# Mutations in a minibinder against a Strongyloidea tyrosine phosphatase domain protein

The target was a tyrosine-protein phosphatase domain-containing protein from Strongyloidea nematodes, possibly represented here by a single domain.

Target sequence: MTMNDCRLPQNLNKNRYRDVCPYDATRVHLVSSPNGDYINANYVNMEIPSSGIVNRYIACQGPLAHTSADHWLMVWEQLCTHIVMLTTTIERGRAKCHQYWPRLHESHEYGRLLVTCIRDRETPNCSYREFAVKDRTVRY

Starting binder, 85 residues: DRTRYLRMINLNQALRELLRHLGGDARAELRVGDGLTLRISARRDSRSQIVLTLEIEDEDGRRAVLVFVADEDDPDAELVARERR

Backbone model:
């Protein structure tokens, strides 16, 4: 299995770490990004042994500031309903992940998508947020 | 033209460390407000991988169940899923 697409010149700045790449065979392909089809993300197929059902999800890097629009585009194109973040935006006083989402009751444009945070709940162990996502390019 | 809705759950570093150290069948139940309950379970599948099960239940009793494999040393990973029944 190869990882050539992550090393193409046009994709180099889309990776948080130069040595953390998706395999070409399983990477997610963006359909309508103005920045090309590459995102550092791959499909994972997980079989539930007792039923034989394959649970499919996407594993991806935490977005960079300049890849945040493509991240939301992936969420949109793949019809995703949940993001689980395993890290924070700051860890040990350092920025670990860009905050690529709007604050409660704010809206932000990510490419053609308008993302609005409609619920935000903080607990000692996790943050929970809900977003409304709308494609701004729809016309009447 | 249709609005879609997305849930985002950020598991902080303290919770990740707790789940790693509980060994075996670690479980937590969190009330996140507005009648929402998050249940998290973790079990070790190998030396470096943890199977996470996240269950979200709303005030109407509707449930979403998400199952992931997490690398315990991958601090920047995000997991993105469509809801399954």
């Amino acid at each position: 299995m190869t990882m050539n697409d992550c090393r193409l010149p046009q994709n180099l700045n889309k990776n948080r770490y130069r040595d953390v790449c998706p395999y070409d065979a399983t990477r997610v392909h963006l359909v309508s990004s103005p920045n090309g089809d590459y995102i550092n993300a791959n499909y994972v197929n997980m079989e539930i042994p007792s039923s034989g059902i394959v649970n499919r999800y996407i594993a991806c890097q935490g977005p960079l500031a300049h890849t945040s629009a493509d991240h939301w585009l992936m969420v949109w194109e793949q019809l995703c309903t949940h993001i689980v973040m395993l890290t924070t935006t700051i860890e040990r006083g350092r920025a670990k992940c860009h905050q690529y989402w709007p604050r409660l009751h704010e809206s932000h444009e990510y490419g053609r998508l308008l993302v609005t945070c409609i619920r935000d709940r903080e607990t000692p162990n996790c943050s929970y947020r809900e977003f409304a996502v709308k494609d701004r390019t729809v016309r009447y | 033209d249709r609005t879609r809705y997305l849930r985002m759950i950020n598991l902080n570093q303290a919770l990740r460390e707790l789940l790693r150290h509980l060994g075996g069948d670690a479980r937590a139940e969190l009330r996140v407000g507005d009648g929402l309950t998050l249940r998290i379970s973790a079990r070790r599948d190998s030396r470096s991988q943890i199977v996470l099960t996240l269950e979200i239940e709303d005030e109407d009793g509707r449930r979403a169940v998400l199952v992931f494999v997490a690398d315990e040393d991958d601090p920047d990973a995000e997991l993105v899923a469509r809801e399954r029944r």

The site centered on target strand segments 57–60, 81–85 and 126–133, with neighboring loops and a helix carrying W72 and W76. The binder's first and last strands paired with these segments through backbone hydrogen bonds. All structures and effects reported here were computed, and none was verified by experiment. Each mutant was made from, and compared with, the best design so far.

1. L11→K + N12→I + L36→V was predicted to weaken binding greatly. Binder L11, in the loop after the first strand, had packed against target V84 and L86 and made a backbone hydrogen bond to M85; lysine kept none of this. I12, in the adjoining helix, only grazed the target, and V36, in the third strand, retained target Y128 but lost R119. Reduced hydrophobic packing may have contributed.

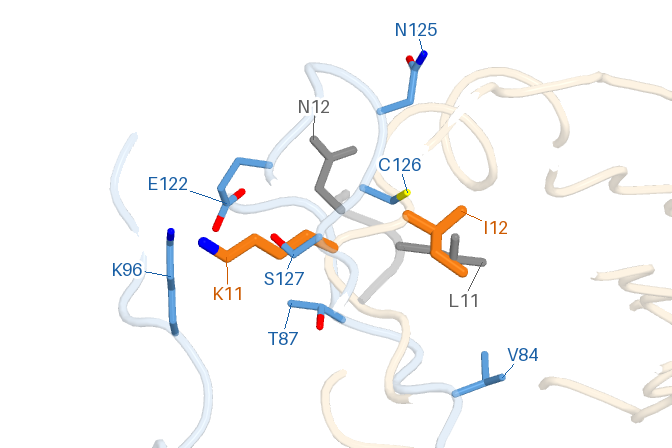
L11→K and N12→I near target V84, T87 and N125, with old side chains in gray, new ones in orange and target residues in blue. Throughout, dashed lines are the polar contacts of just the one model drawn; only those that persist from model to model count as bonds in the text.

2. For I9→L + L36→N, the predicted effect was strongly negative. Binder L9, in the first strand, preserved the backbone bonds to target I83 and M85 and the packing on Y128. The clearer change was at binder position 36, where polar asparagine lost target R119 and scarcely reached Y128, suggesting that leucine covered this patch better.

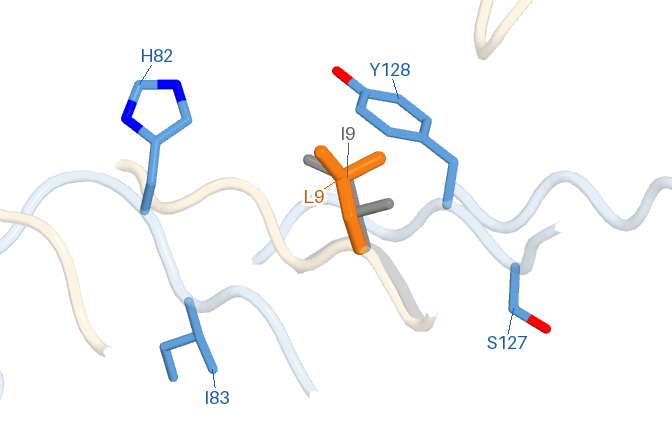
I9→L beside target H82, I83, S127 and Y128.

3. M8→L + D34→E was computed to be unfavorable. In the binder's first strand, L8 kept target I83, W101 and F131 but withdrew from W72, M85 and Y100. Loop residue E34, despite keeping its negative charge, lost the salt bridges to target R119 and R121, perhaps because its longer side chain misplaced the carboxylate.

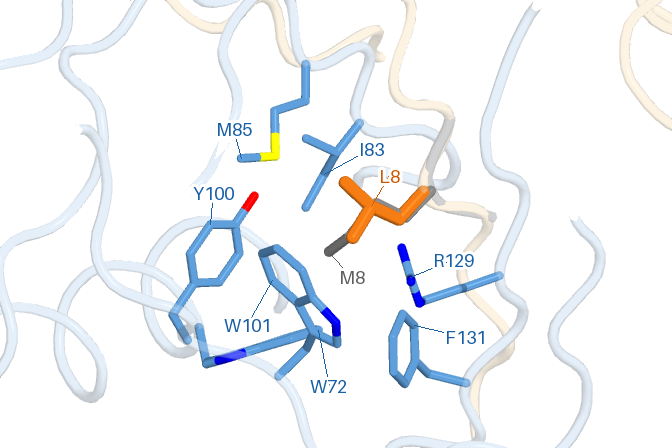
M8→L among target W72, I83, M85, Y100, W101 and F131.

4. R4→P + R7→W + R82→Y was predicted to be highly deleterious, and no reliable complex was obtained. Binder R4 had bonded to the backbones of target W76 and V133, R7 to target Y128, and R82 had rested on target L79 and C80. Proline lacks a backbone NH and could have disrupted strand pairing, but the cause remained unresolved.

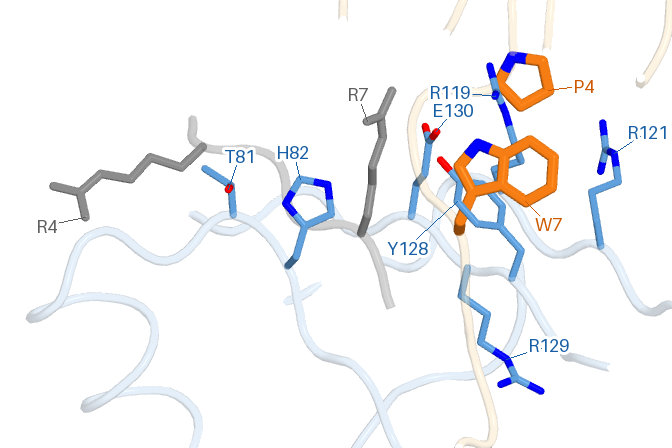
R7→W and R4→P, laid onto the earlier pose, with target H82, Y128, R129 and E130.

5. The combination Q13→K + L36→Q + F68→W was predicted to weaken binding. Binder K13, in the helix, gained a salt bridge to target E122. However, Q36 left target R119 and Y128, and W68, in the fifth strand, exchanged packing on target Y57 and V84 for A59. These losses apparently outweighed the new ion pair.

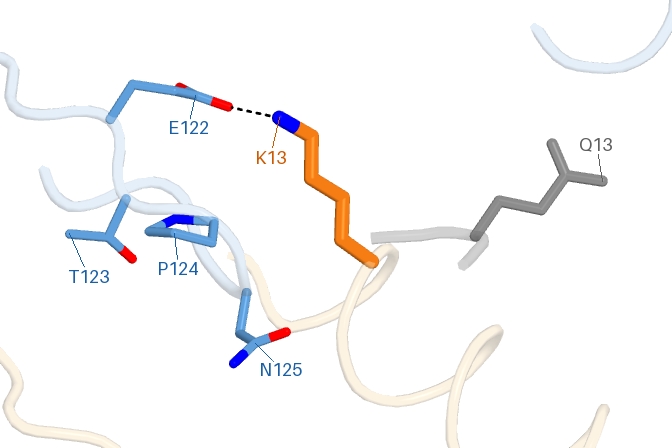
Q13→K near target E122, P124 and N125, with the old binder laid onto the new pose.

6. L11→I + L66→K + F68→Y had a negative predicted effect. Binder I11 and Y68 reproduced their predecessors' contacts. K66, in the fifth strand, lost the packing on target H82, and binder L36 slipped off target Y128. A charged side chain may have been a poor substitute for leucine against the histidine ring.

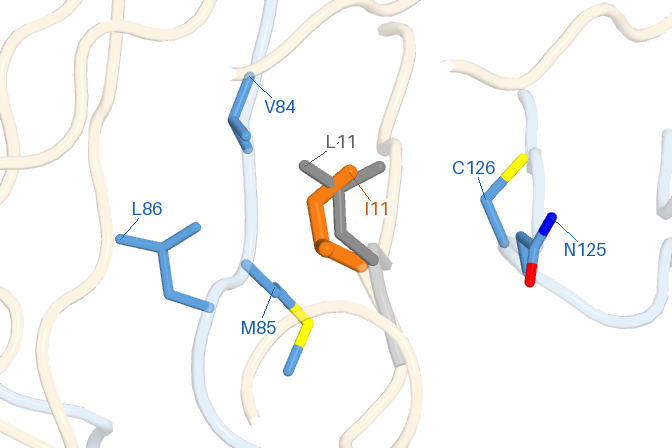
L11→I beside target V84, M85 and L86.

7. I9→W + V80→D was predicted to be deleterious, and the pose shifted. Binder W9 added packing on target H82 and C126. In the last strand, D80 lost valine's contacts with target C80 and I83, and its backbone bond moved from target I58 to C60. A carboxylate probably suited this nonpolar patch poorly.

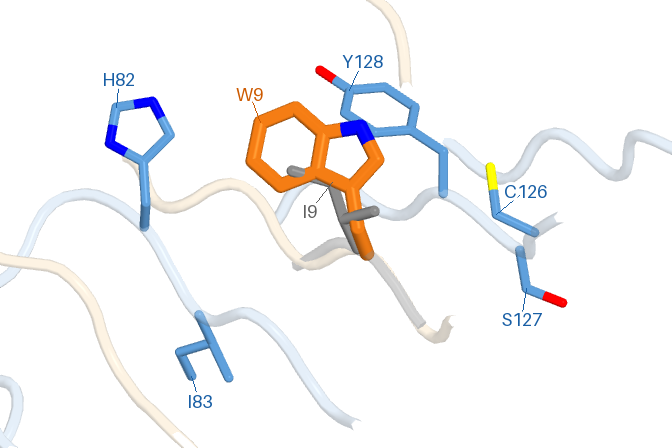
I9→W next to target H82, C126 and Y128.

8. T3→I + R7→F + M8→L was computed to be very unfavorable, leaving the binder without a dependable placement. All three mutations lay in its first strand, where T3 had only brushed the target. As in mutant 4, an aromatic residue replaced binder R7, which had packed on target H82 and Y128 and hydrogen-bonded to the latter. This implicated the arginine without isolating its role.

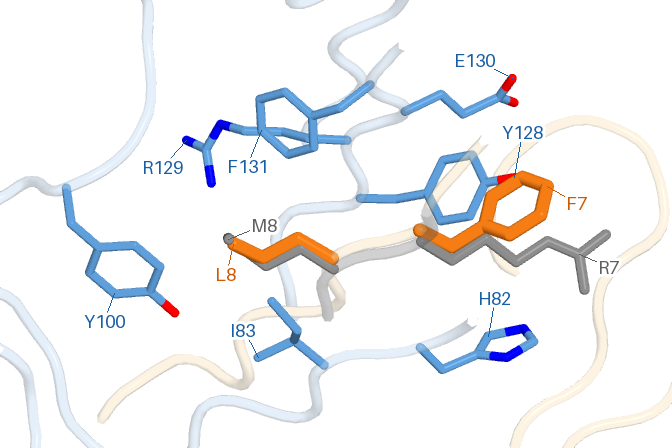
M8→L and R7→F with target H82, I83, Y128 and F131.

9. With L11→G + D76→E + A81→V, binding was predicted to weaken. Binder G11 kept its backbone bond to target M85 but had no side chain to cover V84 and L86. Loop residue E76 formed a salt bridge with target R16 while losing Y17, and V81, in the last strand, added packing on target Y57 and H82. The gains seemingly failed to offset the losses.

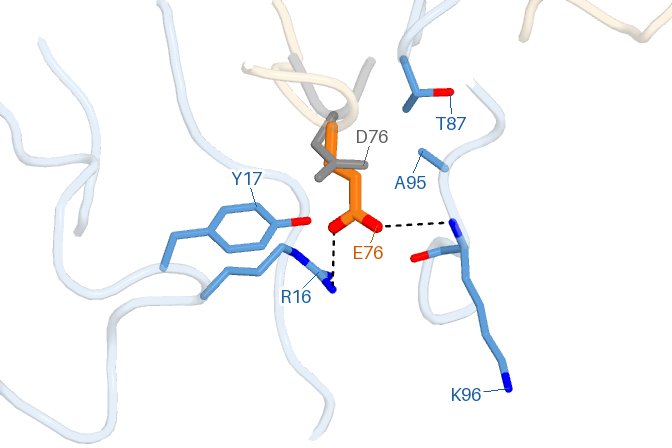
D76→E near target R16 and Y17.

10. The predicted effect of M8→Y + L66→K + L79→E was negative, with a shift in pose. Binder Y8 lost target W72 and Y100 but packed on R129, and K66 again left target H82. E79, in the last strand, lost both the packing on target Y57 and A59 and the backbone bond to V84. Charges at these formerly hydrophobic contacts offered a plausible explanation.

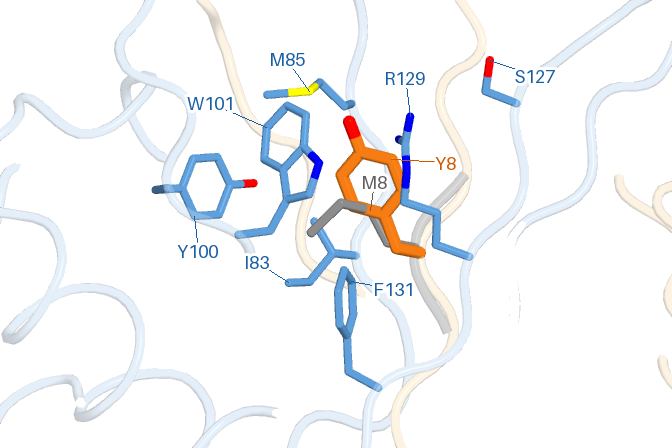
M8→Y among target I83, M85, W101, R129 and F131.

11. A64→W + E78→K was computed to be unfavorable. Binder W64, in the fifth strand, gained packing on target H82. In the last strand, E78 had hydrogen-bonded to target H71 and Y100 and paired with the C60 backbone, whereas K78 made no persistent contact. Lysine's side chain cannot accept hydrogen bonds, which may have mattered here.

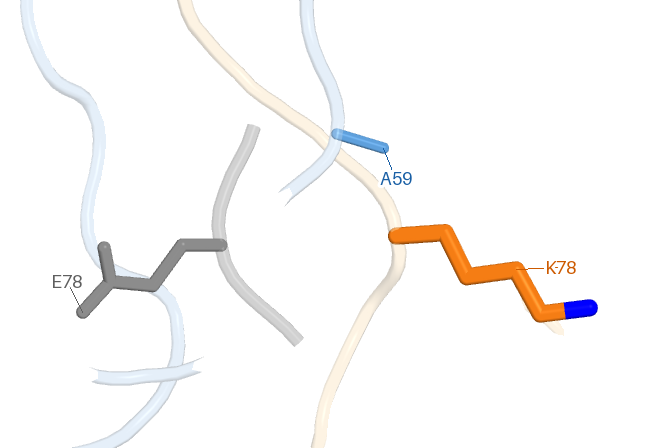
E78→K near target A59, with the old binder laid onto the new pose.

12. Y5→F + E83→A was predicted to be deleterious. Binder F5, in the first strand, packed on target I118 and A132 just as tyrosine had. Near the binder's C-terminus, A83 lost the packing on target H82 and the backbone bond to T81, the more visible explanation for the decline.

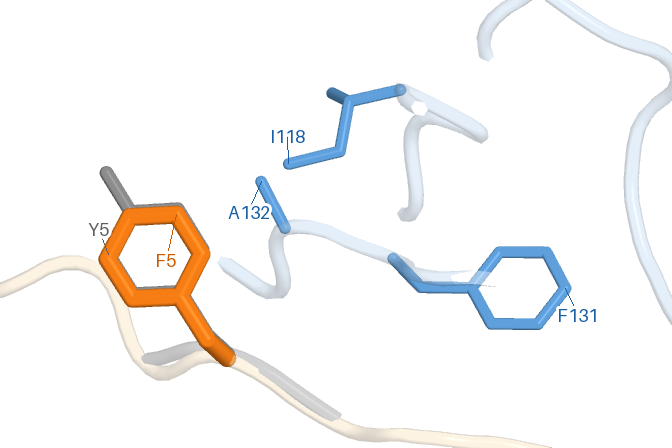
Y5→F beside target I118, F131 and A132.

13. Y5→V + E78→Q was predicted to strengthen binding greatly. Binder V5 gave up target I118 and A132 and barely met the surface, although valine generally favors strands. Q78 kept the bonds to target C60 and Y100, lost H71 and M85, and added packing on C60 and P63. A neutral amide may have been easier to bury than a carboxylate, but the contacts alone did not explain so large a gain. Both mutations were carried forward in the new best design so far.

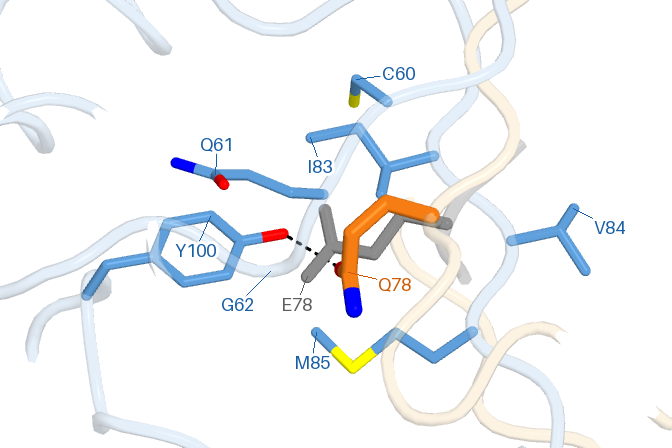
E78→Q among target C60, G62, M85 and Y100.

14. M8→V + D76→R + V80→L was predicted to be beneficial. Binder R76 traded target R16, Y17 and G62 for packing on V20, C60 and Q61 and hydrogen bonds to N40 and N42, probably aided by arginine's reach. L80 preserved valine's contacts. V8 retained target I83, M85 and F131 but lost W72, Y100 and W101, so those contacts appeared dispensable and may not have explained mutants 3 and 10. This became the best design so far, with all three mutations kept.

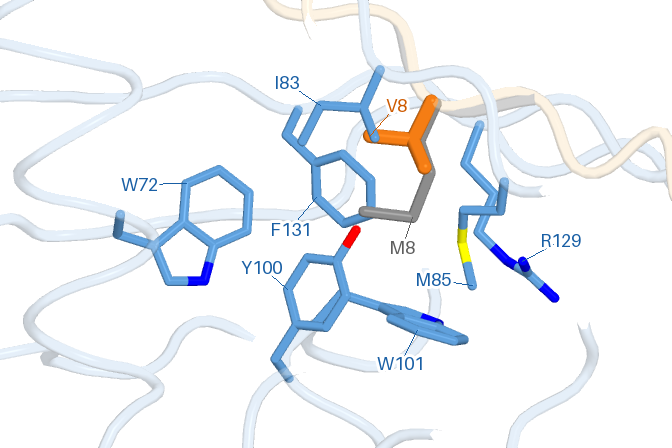
M8→V with target W72, I83, M85, Y100, W101 and F131.

15. For V5→Y + R76→D + L80→E, the computed effect was strongly unfavorable. Binder Y5 regained target I118 and A132, but D76 lost the arginine's contacts and lay near the like-charged target E91. E80 lost the packing on target C80 and I83 and the backbone bond to I58, echoing the aspartate in mutant 7. Repulsion and a charge at a nonpolar site may both have contributed.

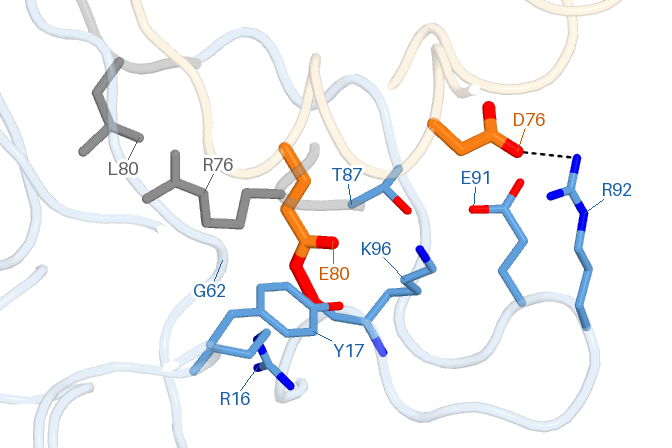
L80→E and R76→D with target R16, Y17, G62 and E91, the old binder laid onto the new pose.

16. L66→M + F68→K was predicted to weaken binding. Binder M66 moved from target H82 to Y57 and V84, the patch vacated by F68, while K68 rested against target L86. Binder R7 also lost a hydrogen bond to target H82. Methionine apparently could not stand in for both the leucine and the aromatic ring.

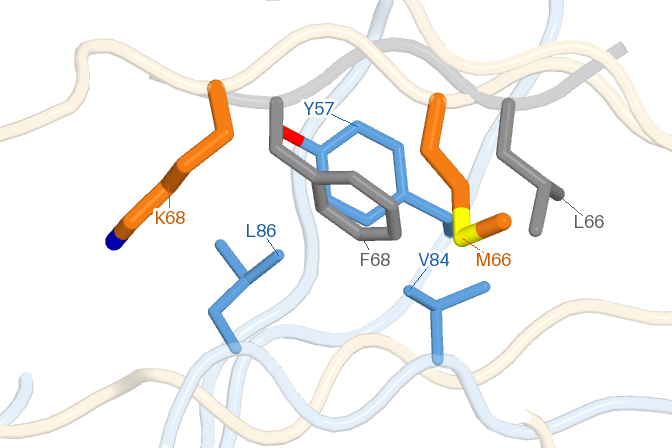
F68→K and L66→M near target Y57, V84 and L86, with the old binder laid onto the new pose.

The best design overall was mutant 14, carrying Y5→V + M8→V + D76→R + E78→Q + V80→L. Its interface was modelled with confidence, and it was predicted to bind far more strongly than the starting design.

Final binder: DRTRVLRVINLNQALRELLRHLGGDARAELRVGDGLTLRISARRDSRSQIVLTLEIEDEDGRRAVLVFVADEDDPRAQLLARERR

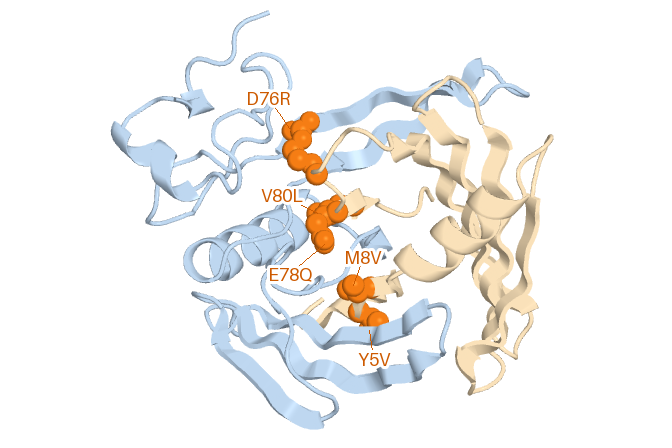
The final complex, with the target in pale blue, the binder in pale orange and side chains differing from the start as orange spheres.

Overall, the predictions favored a binder whose residues 4–11 and 78–81 paired with the target's strands, supported by nonpolar side chains: binder V8 on target I83, M85 and F131; L11 on V84; L36 on R119 and Y128; L66 on H82; F68 on Y57 and V84; L79 on A59; and L80 on C80 and I83. The favored polar contacts were binder R7 with target Y128, D34 with R119 and R121, R76 with N40 and N42, and neutral Q78 with Y100. Valine sufficed at binder position 5.

Because mutations were always combined, these assignments remained inferences. The predictions argued against charges at binder positions 11, 66, 68, 79 and 80, smaller or polar residues at 36, lysine at 78, and proline or aromatic replacements for R4 and R7, respectively.